# A helical minibinder against a Vagococcus recombinase

A methionine lay on one helix of the target site, among leucines, isoleucines and valines, with a glutamate and an arginine farther along the same helix. The target was a recombinase family protein from Vagococcus, and the binder had 76 residues. All structures were computed, and every statement about binding came from prediction rather than measurement.

Target sequence: MKVGYTADSVAAISLREVCQEVSLIKPEDNNAAHFLEFIAKNVENEIVAFSLIDLNLQLIQLLPGLRLLHEQGKSLILLEKGVLGEISDEVTTSALYQMAVMEEEIMRSRTMEGIENARKKGLIAGRPKINERVVEKIRSLYASRQKTIREIADICGVSVGTAYKYATQEEKT

Starting binder: EEEEEEEEEEEMRQFFRVALAILAVQILLLYRKYEEEKDSDDEEALKELRRQLRDLIGRYRDIAEKYIEEQEEAAQ

Co-folded model of the target and the binder:
């Protein structure tokens, strides 16, 4: 059975075309608690939203419901994917869950320490951590004095700037 | 081994693409909330909304740059 969730009466019309039941809630009641309650009541069913934009919940608000879906091996079905294009509901749901967990870690700390912890875990994309073994390889090749920085960068699969940075960095004892 | 590496690279590119889509939606929703509340008396809530918006925009930019680099490498 497919069950829909929305706070928008126009989206509810579209959801009723494919869902046997649609929970139309007041916009002010569209929050983490009501979303979780809806998921929990309908965990045996296929859960449908019109779109991520229509769902209109932040990642942290989605997390409790997404965690339950994840535990049950279920996906959030999206009728309109928008910028997601042809990305499957399974991939979208998994990414939503992973990003919501990341957001929880950041919010739990609300300090530079929390942000740094998320970076150490690779939860904040855009500054991927260099592999420690690659750093050791850069330093070893540079210490041998047999390779140029450009050669080291090519061997290690990093940029010249990265190779230079770690090759010239002092080791701590 | 080679086939496994290609599948992992494809999965990473798909993850970047879906993450950018999700962040774009989250930025839009947060911006809408900010516009609805920018004239409110709750200055601490407005400061938090602005901080969150800047954080999301920064994360979007960082992921987008990495995705573009991956696409350029794949085209070679």
């Amino acid at each position: 059975m497919k069950v829909g969730y929305t706070a928008d009466s126009v989206a509810a019309i579209s959801l009723r075309e494919v869902c046997q039941e649609v929970s139309l809630i007041k916009p002010e009641d569209n929050n983490a608690a009501h979303f979780l309650e809806f998921i929990a009541k309908n965990v045996e069913n296929e859960i449908v939203a019109f779109s991520l934009i229509d769902l209109n919940l932040q990642l942290i608000q989605l997390l409790p419901g997404l965690r339950l879906l994840h535990e049950q091996g279920k996906s959030l079905i999206l009728l309109e994917k928008g910028v997601l294009g042809e990305i499957s509901d399974e991939v979208t749901t998994s990414a939503l869950y992973q990003m919501a967990v990341m957001e929880e870690e950041i919010m739990r700390s609300r300090t530079m320490e929390g942000i740094e912890n998320a970076r150490k875990k690779g939860l904040i994309a855009g500054r991927p951590k260099i592999n420690e073994r690659v750093v050791e390889k850069i330093r070893s090749l540079y210490a041998s004095r047999q390779k140029t920085i450009r050669e080291i960068a090519d061997i290690c699969g990093v940029s010249v700037g990265t190779a230079y940075k770690y090759a010239t960095q002092e080791e701590k004892t | 081994e080679e086939e496994e590496e290609e599948e992992e690279e494809e999965e990473m590119r798909q993850f970047f693409r879906v993450a950018l889509a999700i962040l774009a939606v989250q930025i839009l929703l947060l911006y809408r909330k900010y516009e609805e509340e920018k004239d409110s008396d709750d200055e601490e809530a407005l400061k938090e909304l602005r901080r969150q918006l800047r954080d999301l925009i920064g994360r979007y930019r960082d992921i987008a740059e990495k995705y573009i680099e991956e696409q350029e490498e794949a085209a070679q």

The binder's first helix ran past that methionine, target M99, and reached the loop at target N56, L57 and Q58. Its second helix faced target E103. Each step made several substitutions in the parent, the best design up to that point.

## The middle of the first helix

The first step was F15V+V25T. Binder F15 had only grazed target Q98, while V25 packed against target L52 and I53. The pair was expected to weaken the complex, and the parent was kept. The binder shifted, V15 made no lasting contact, and binder D55 gained a salt bridge to target R110. T25 kept valine's neighbors, but its hydroxyl probably suited those hydrocarbon side chains less well than a methyl group had.

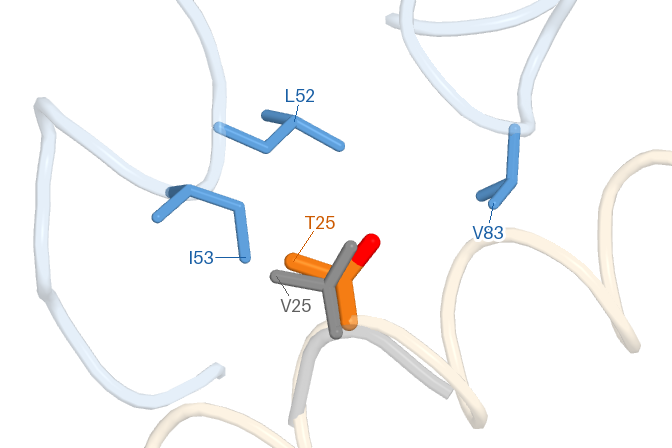
V25T beside target L52, I53 and V83, with the old side chain gray, the new one orange and target residues blue. Throughout, dashed lines are the polar contacts of just the one model drawn; the discussion ignores those that don't recur across predictions.

Next came E5Q+A19M+A24E+V25I. Binder E5 and A24 had no steady partners, A19 touched target M99, and V25 lay on target L52 and I53. The predicted effect on binding was positive, and this variant became the parent. In a shifted pose, I25 also reached target V83, which E24 brushed. M19 stayed on target M99, and Q5 remained free. Fuller hydrophobic packing at 19 and 25 was a plausible cause, though no substitution was tested alone.

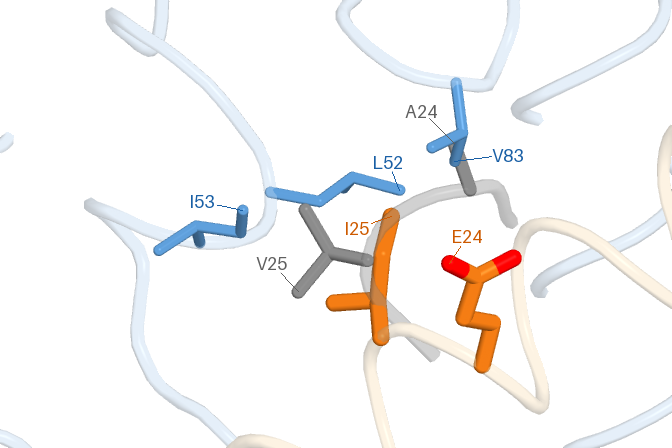
V25I and A24E near target L52, I53 and V83.

In this parent, binder F15 rested on target A95, Q98 and P128, and L29 on target I53 and N56. The next step made F15Q+L29I. In terms of predicted binding it was an improvement, and both substitutions were carried forward. I29 packed against target N56 and L57, and binder K33 gained a hydrogen bond to target Q61. Q15 had no steady contact, so the aromatic ring appeared dispensable. The branched isoleucine may have seated the helix better against the loop.

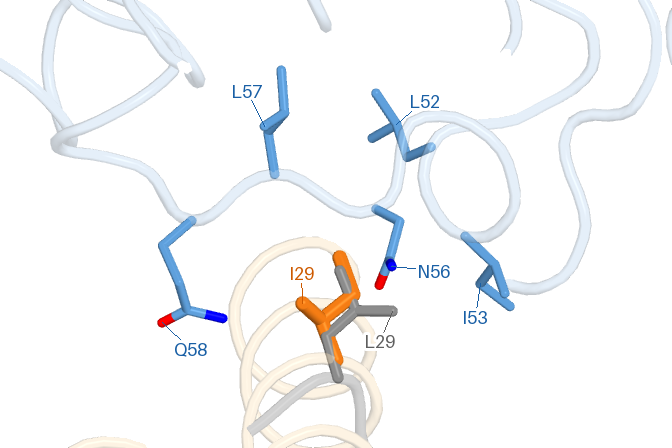
L29I among target L52, I53, N56, L57 and Q58.

## The hydrophobic center and the adjoining loop

I22Y+Q26I changed positions a helical turn apart. Binder I22 had packed against target A95, L96 and M99. Q26 had hydrogen-bonded to the backbone of target L57 and L59 while lying against Q58 and L59. The variant was predicted to bind far less avidly than the parent and was dropped. No reliable bound arrangement emerged. Tyrosine may have been too large for the hydrophobic center, and isoleucine had no amide to offer the loop backbone.

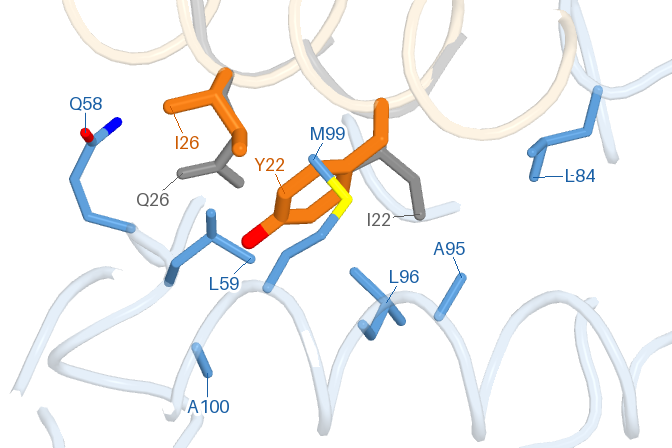
I22Y and Q26I overlaid on the parent's pose, near target Q58, L59, A95, L96 and M99.

A21H+I29Q+K33H+R59Q followed. Binder A21 had sat against target V83 and L84, and I29 against target N56 and L57. K33 had hydrogen-bonded to target Q61, and R59 had formed a salt bridge with target E103. The computed verdict was sharply reduced binding, so the parent stayed. The variant could not be placed with confidence. Polar groups at two packing positions and the removal of a charge pair could each have contributed.

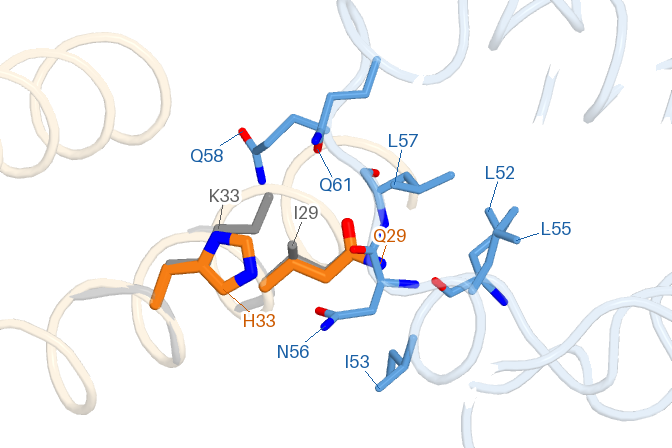
I29Q and K33H overlaid on the parent's pose, near target N56, L57, Q58 and Q61.

L30N+R32K altered the rim, where binder L30 had skimmed target Q58 and R32 had skimmed target I53. These substitutions were expected to leave the complex about as strong as before, and they were not adopted. N30 still only brushed target Q58, and K32 settled against target N56. Binder K33 gave up target Q61, bonding instead to the backbone of N56 and leaning on Q58. This edge seemed able to trade one polar contact for another.

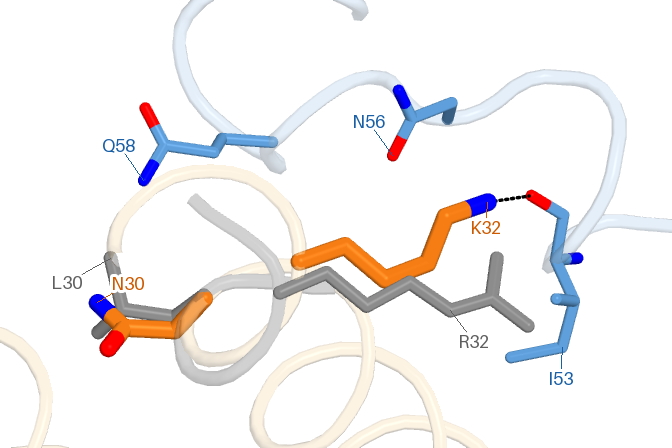
R32K and L30N beside target I53, N56 and Q58.

## Along the face of the first helix

The following step combined V18F+Q26T+I29A+R59Y. Binder V18 had nestled among target I87, V91 and A95. Q26 and I29 had held the target loop around L57, and R59 had paired with target E103. The modelled effect on binding was strongly negative, and the variant was set aside. With no trustworthy pose, the cause was uncertain. Phenylalanine might have crowded valine's niche, while threonine and alanine were probably too short to maintain the loop contacts.

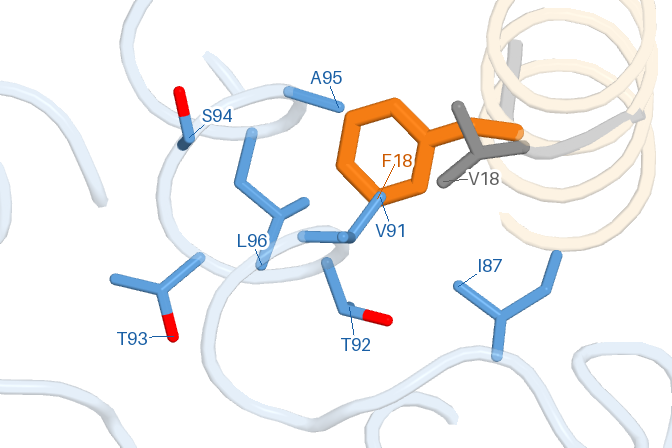
V18F overlaid on the parent's pose, near target I87, V91, T92 and A95.

V18E+I29Y revisited two of those positions, the valine against target I87, V91 and A95 and the isoleucine against target N56 and L57. For predicted binding, this was a long step backward from the parent, which was retained. The prediction gave no dependable pose. Burying a carboxylate among nonpolar side chains is usually costly, and tyrosine may have been too bulky beside the loop. Either could have sufficed.

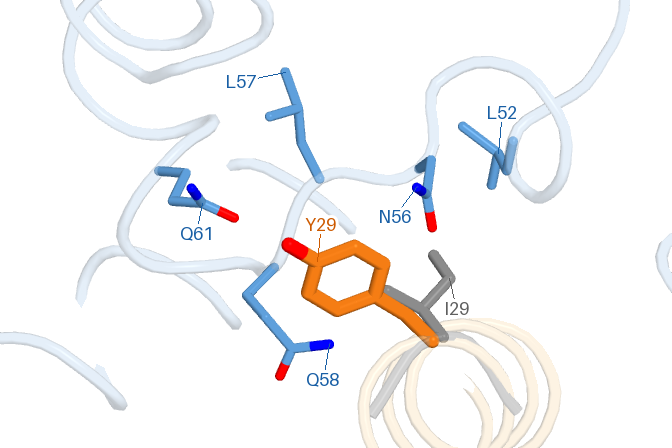
I29Y overlaid on the parent's pose, near target N56, L57, Q58 and Q61.

Then came Q14A+A21G+S40A+Q71E. Binder Q14 had touched target V91, and A21 target V83 and L84. Neither S40, in the binder's loop, nor Q71, on its second helix, had a steady partner. This binder was expected to hold the target less avidly than the parent did, and it was not kept. A14 lost the contact, G21 barely reached its neighbors, and A40 and E71 stayed uninvolved. Thinner packing was the likely explanation, perhaps compounded by glycine's tendency to loosen helices.

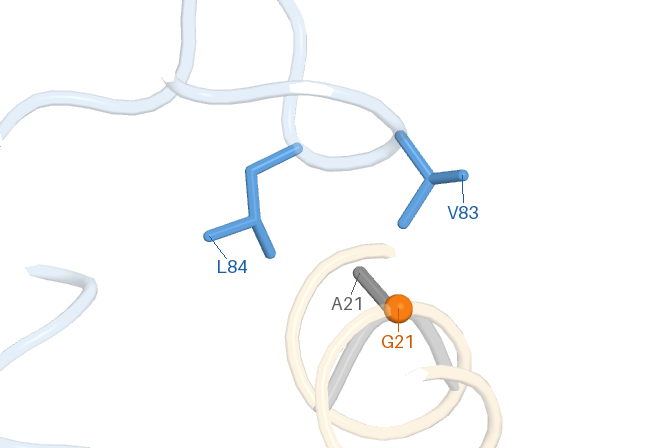
A21G beside target V83 and L84, with the old binder overlaid on the new pose.

Q14F+I22N+K33D+R51E spanned both helices. Binder Q14 had rested on target V91, I22 on target A95, L96 and M99, and K33 had bonded to target Q61. R51 had sat near target R110, a like charge. The predicted verdict was greatly reduced binding, and the parent remained. No convincing complex was obtained. Asparagine in the hydrophobic center was a likely liability, and any benefit from reversing the charge at 51 could not be seen.

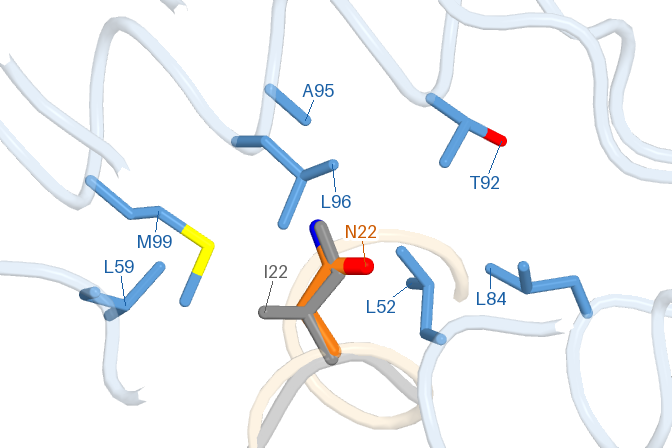
I22N overlaid on the parent's pose, near target L59, L84, A95, L96 and M99.

## The flanks and the second helix

R17Y+E24K+L28F+D55Y came next. Binder R17 and E24 had lightly touched target I87 and V83, respectively. L28 had packed on target I53, and D55 had formed a salt bridge with target R110. The set was expected to weaken the complex severely and was discarded. Its position on the target was unresolved. Losing the salt bridge while adding several aromatic rings may have disrupted the fit, but the contacts singled out no substitution.

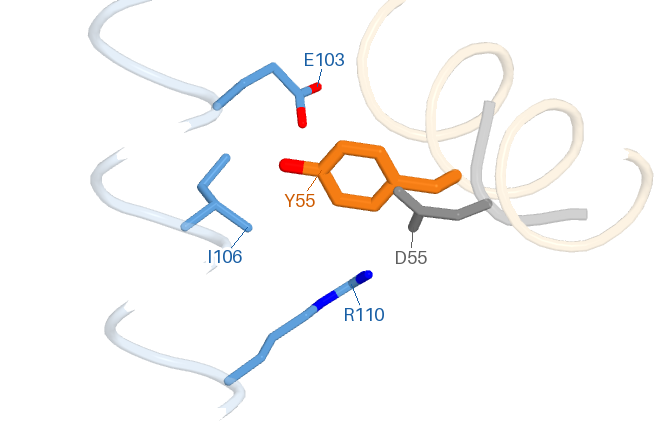
D55Y near target E103, I106 and R110.

In R17K+I22S+L30M+R51N, binder R17 and L30 had been marginal contacts of target I87 and Q58, and R51 had been close to target R110. I22 had been lodged against target A95, L96 and M99. The computed effect on binding was heavily negative, leaving the parent in place. Again no credible pose was found. Small, polar serine would have left the hydrophobic center unfilled. That reading agreed with the tyrosine and asparagine variants, although position 22 never changed alone.

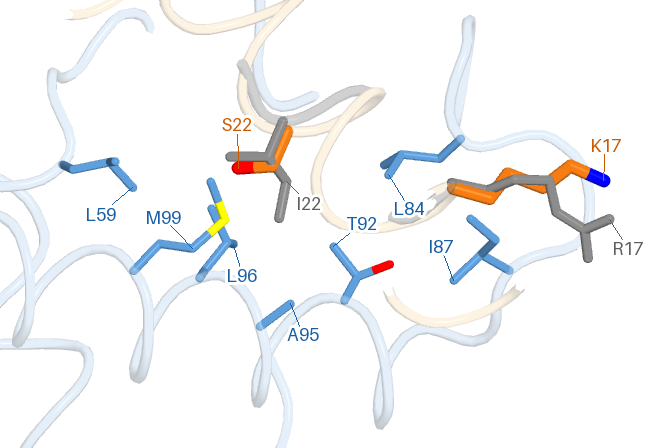
I22S and R17K overlaid on the parent's pose, near target I87, A95, L96 and M99.

V18A+R32V+D55S+R59T replaced the binder valine lying on target I87, V91 and A95, the arginine grazing target I53, and the residues salt-bridged to target R110 and E103. In terms of modelled binding, it fell behind the parent and was not carried forward. The binder shifted, and A18 retained only target I87. V32 had no steady partner, S55 brushed target E103 and I106, and T59 lay on target M102. Binder Q14 and K33 also lost target V91 and Q61. Reduced packing and the missing salt bridges probably both mattered.

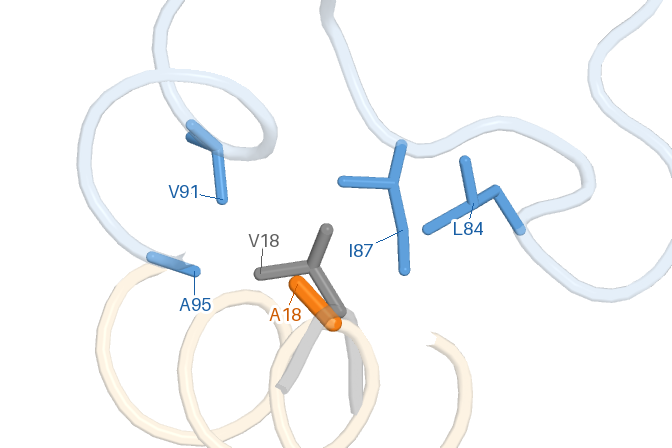
V18A near target L84, I87, V91 and A95, with the old binder overlaid on the new pose.

Another step made A21K+L23F+L28F+R59M. Binder A21 had touched target V83 and L84, L23 target M99, and L28 target I53, while R59 had paired with target E103. The variant was predicted to bind less avidly than the parent, which stayed. K21, F23 and F28 kept those partners, and K21 added a hydrogen bond to the backbone of target V83. M59 packed on target E103 and I106 without a salt bridge. The pose moved, bringing binder I29 onto target I53 but separating binder Q14, V18 and I25 from target V91, A95 and I53, respectively. The larger side chains may have levered the helix out of its seat.

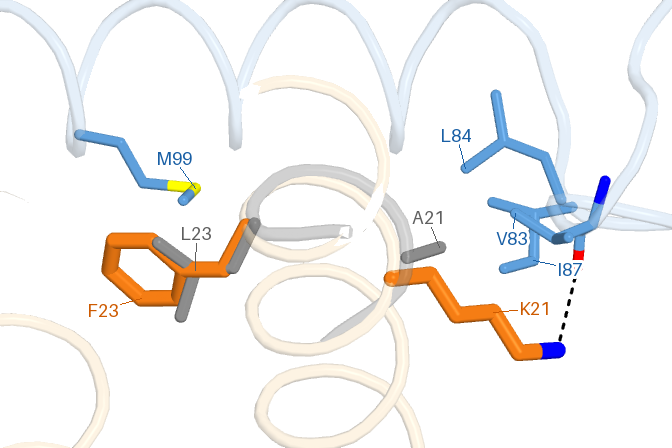
A21K and L23F near target V83, L84, I87 and M99.

Q14E+Q26I replaced the binder glutamines that touched target V91 and bonded to the backbone of target L57 and L59. The modelled verdict was much reduced binding, and the parent was kept. No confident placement resulted. Every variant lacking Q26 had fared this way, which suggested that its backbone hydrogen bonds mattered, though a new charge beside target V91 could also have hurt.

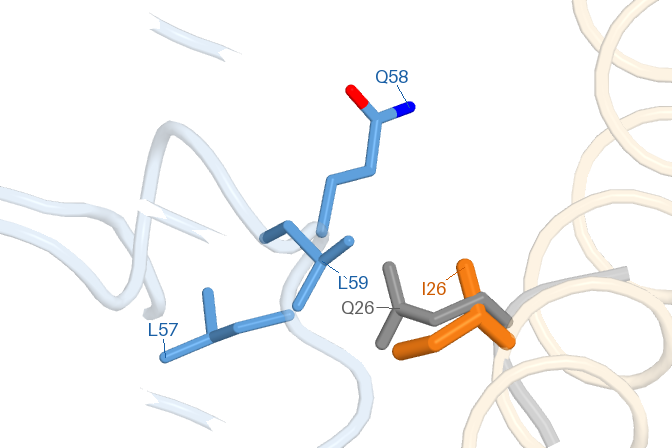
Q26I beside target L57, Q58 and L59.

## The whole interface

The best design was the parent made in the third step, carrying E5Q+F15Q+A19M+A24E+V25I+L29I. Its interface was modelled with confidence, and it was predicted to bind better than the starting design.

Final binder: EEEEQEEEEEEMRQQFRVMLAILEIQILILYRKYEEEKDSDDEEALKELRRQLRDLIGRYRDIAEKYIEEQEEAAQ

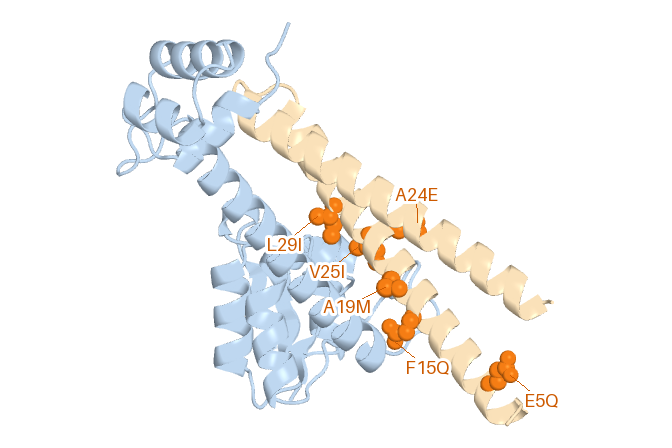
The final complex, with the target pale blue, the binder pale orange and side chains that differ from the start as orange spheres.

The predictions favored a closely fitted aliphatic face on the binder's first helix, with the caveat that every substitution was judged in company. That face had valine at 18 against target I87, V91 and A95, and isoleucine at 22 against target A95, L96 and M99. Isoleucine at 25 met target L52, I53 and V83, and isoleucine at 29 met target N56 and L57. Alanine suited position 21 beside target V83 and L84, while binder M19 and L23 covered target M99 and binder L28 covered target I53.

The favored polar residues were glutamine at 26 for the target loop backbone, glutamine at 14 against target V91, and binder D55 and R59 opposite target R110 and E103. Binder positions 15, 30 and 32 appeared more forgiving. The predictions argued against polar or aromatic replacements at 18, 22 and 29, against shrinking or enlarging 21, and against giving up the amide at 26 or the salt bridges of the second helix.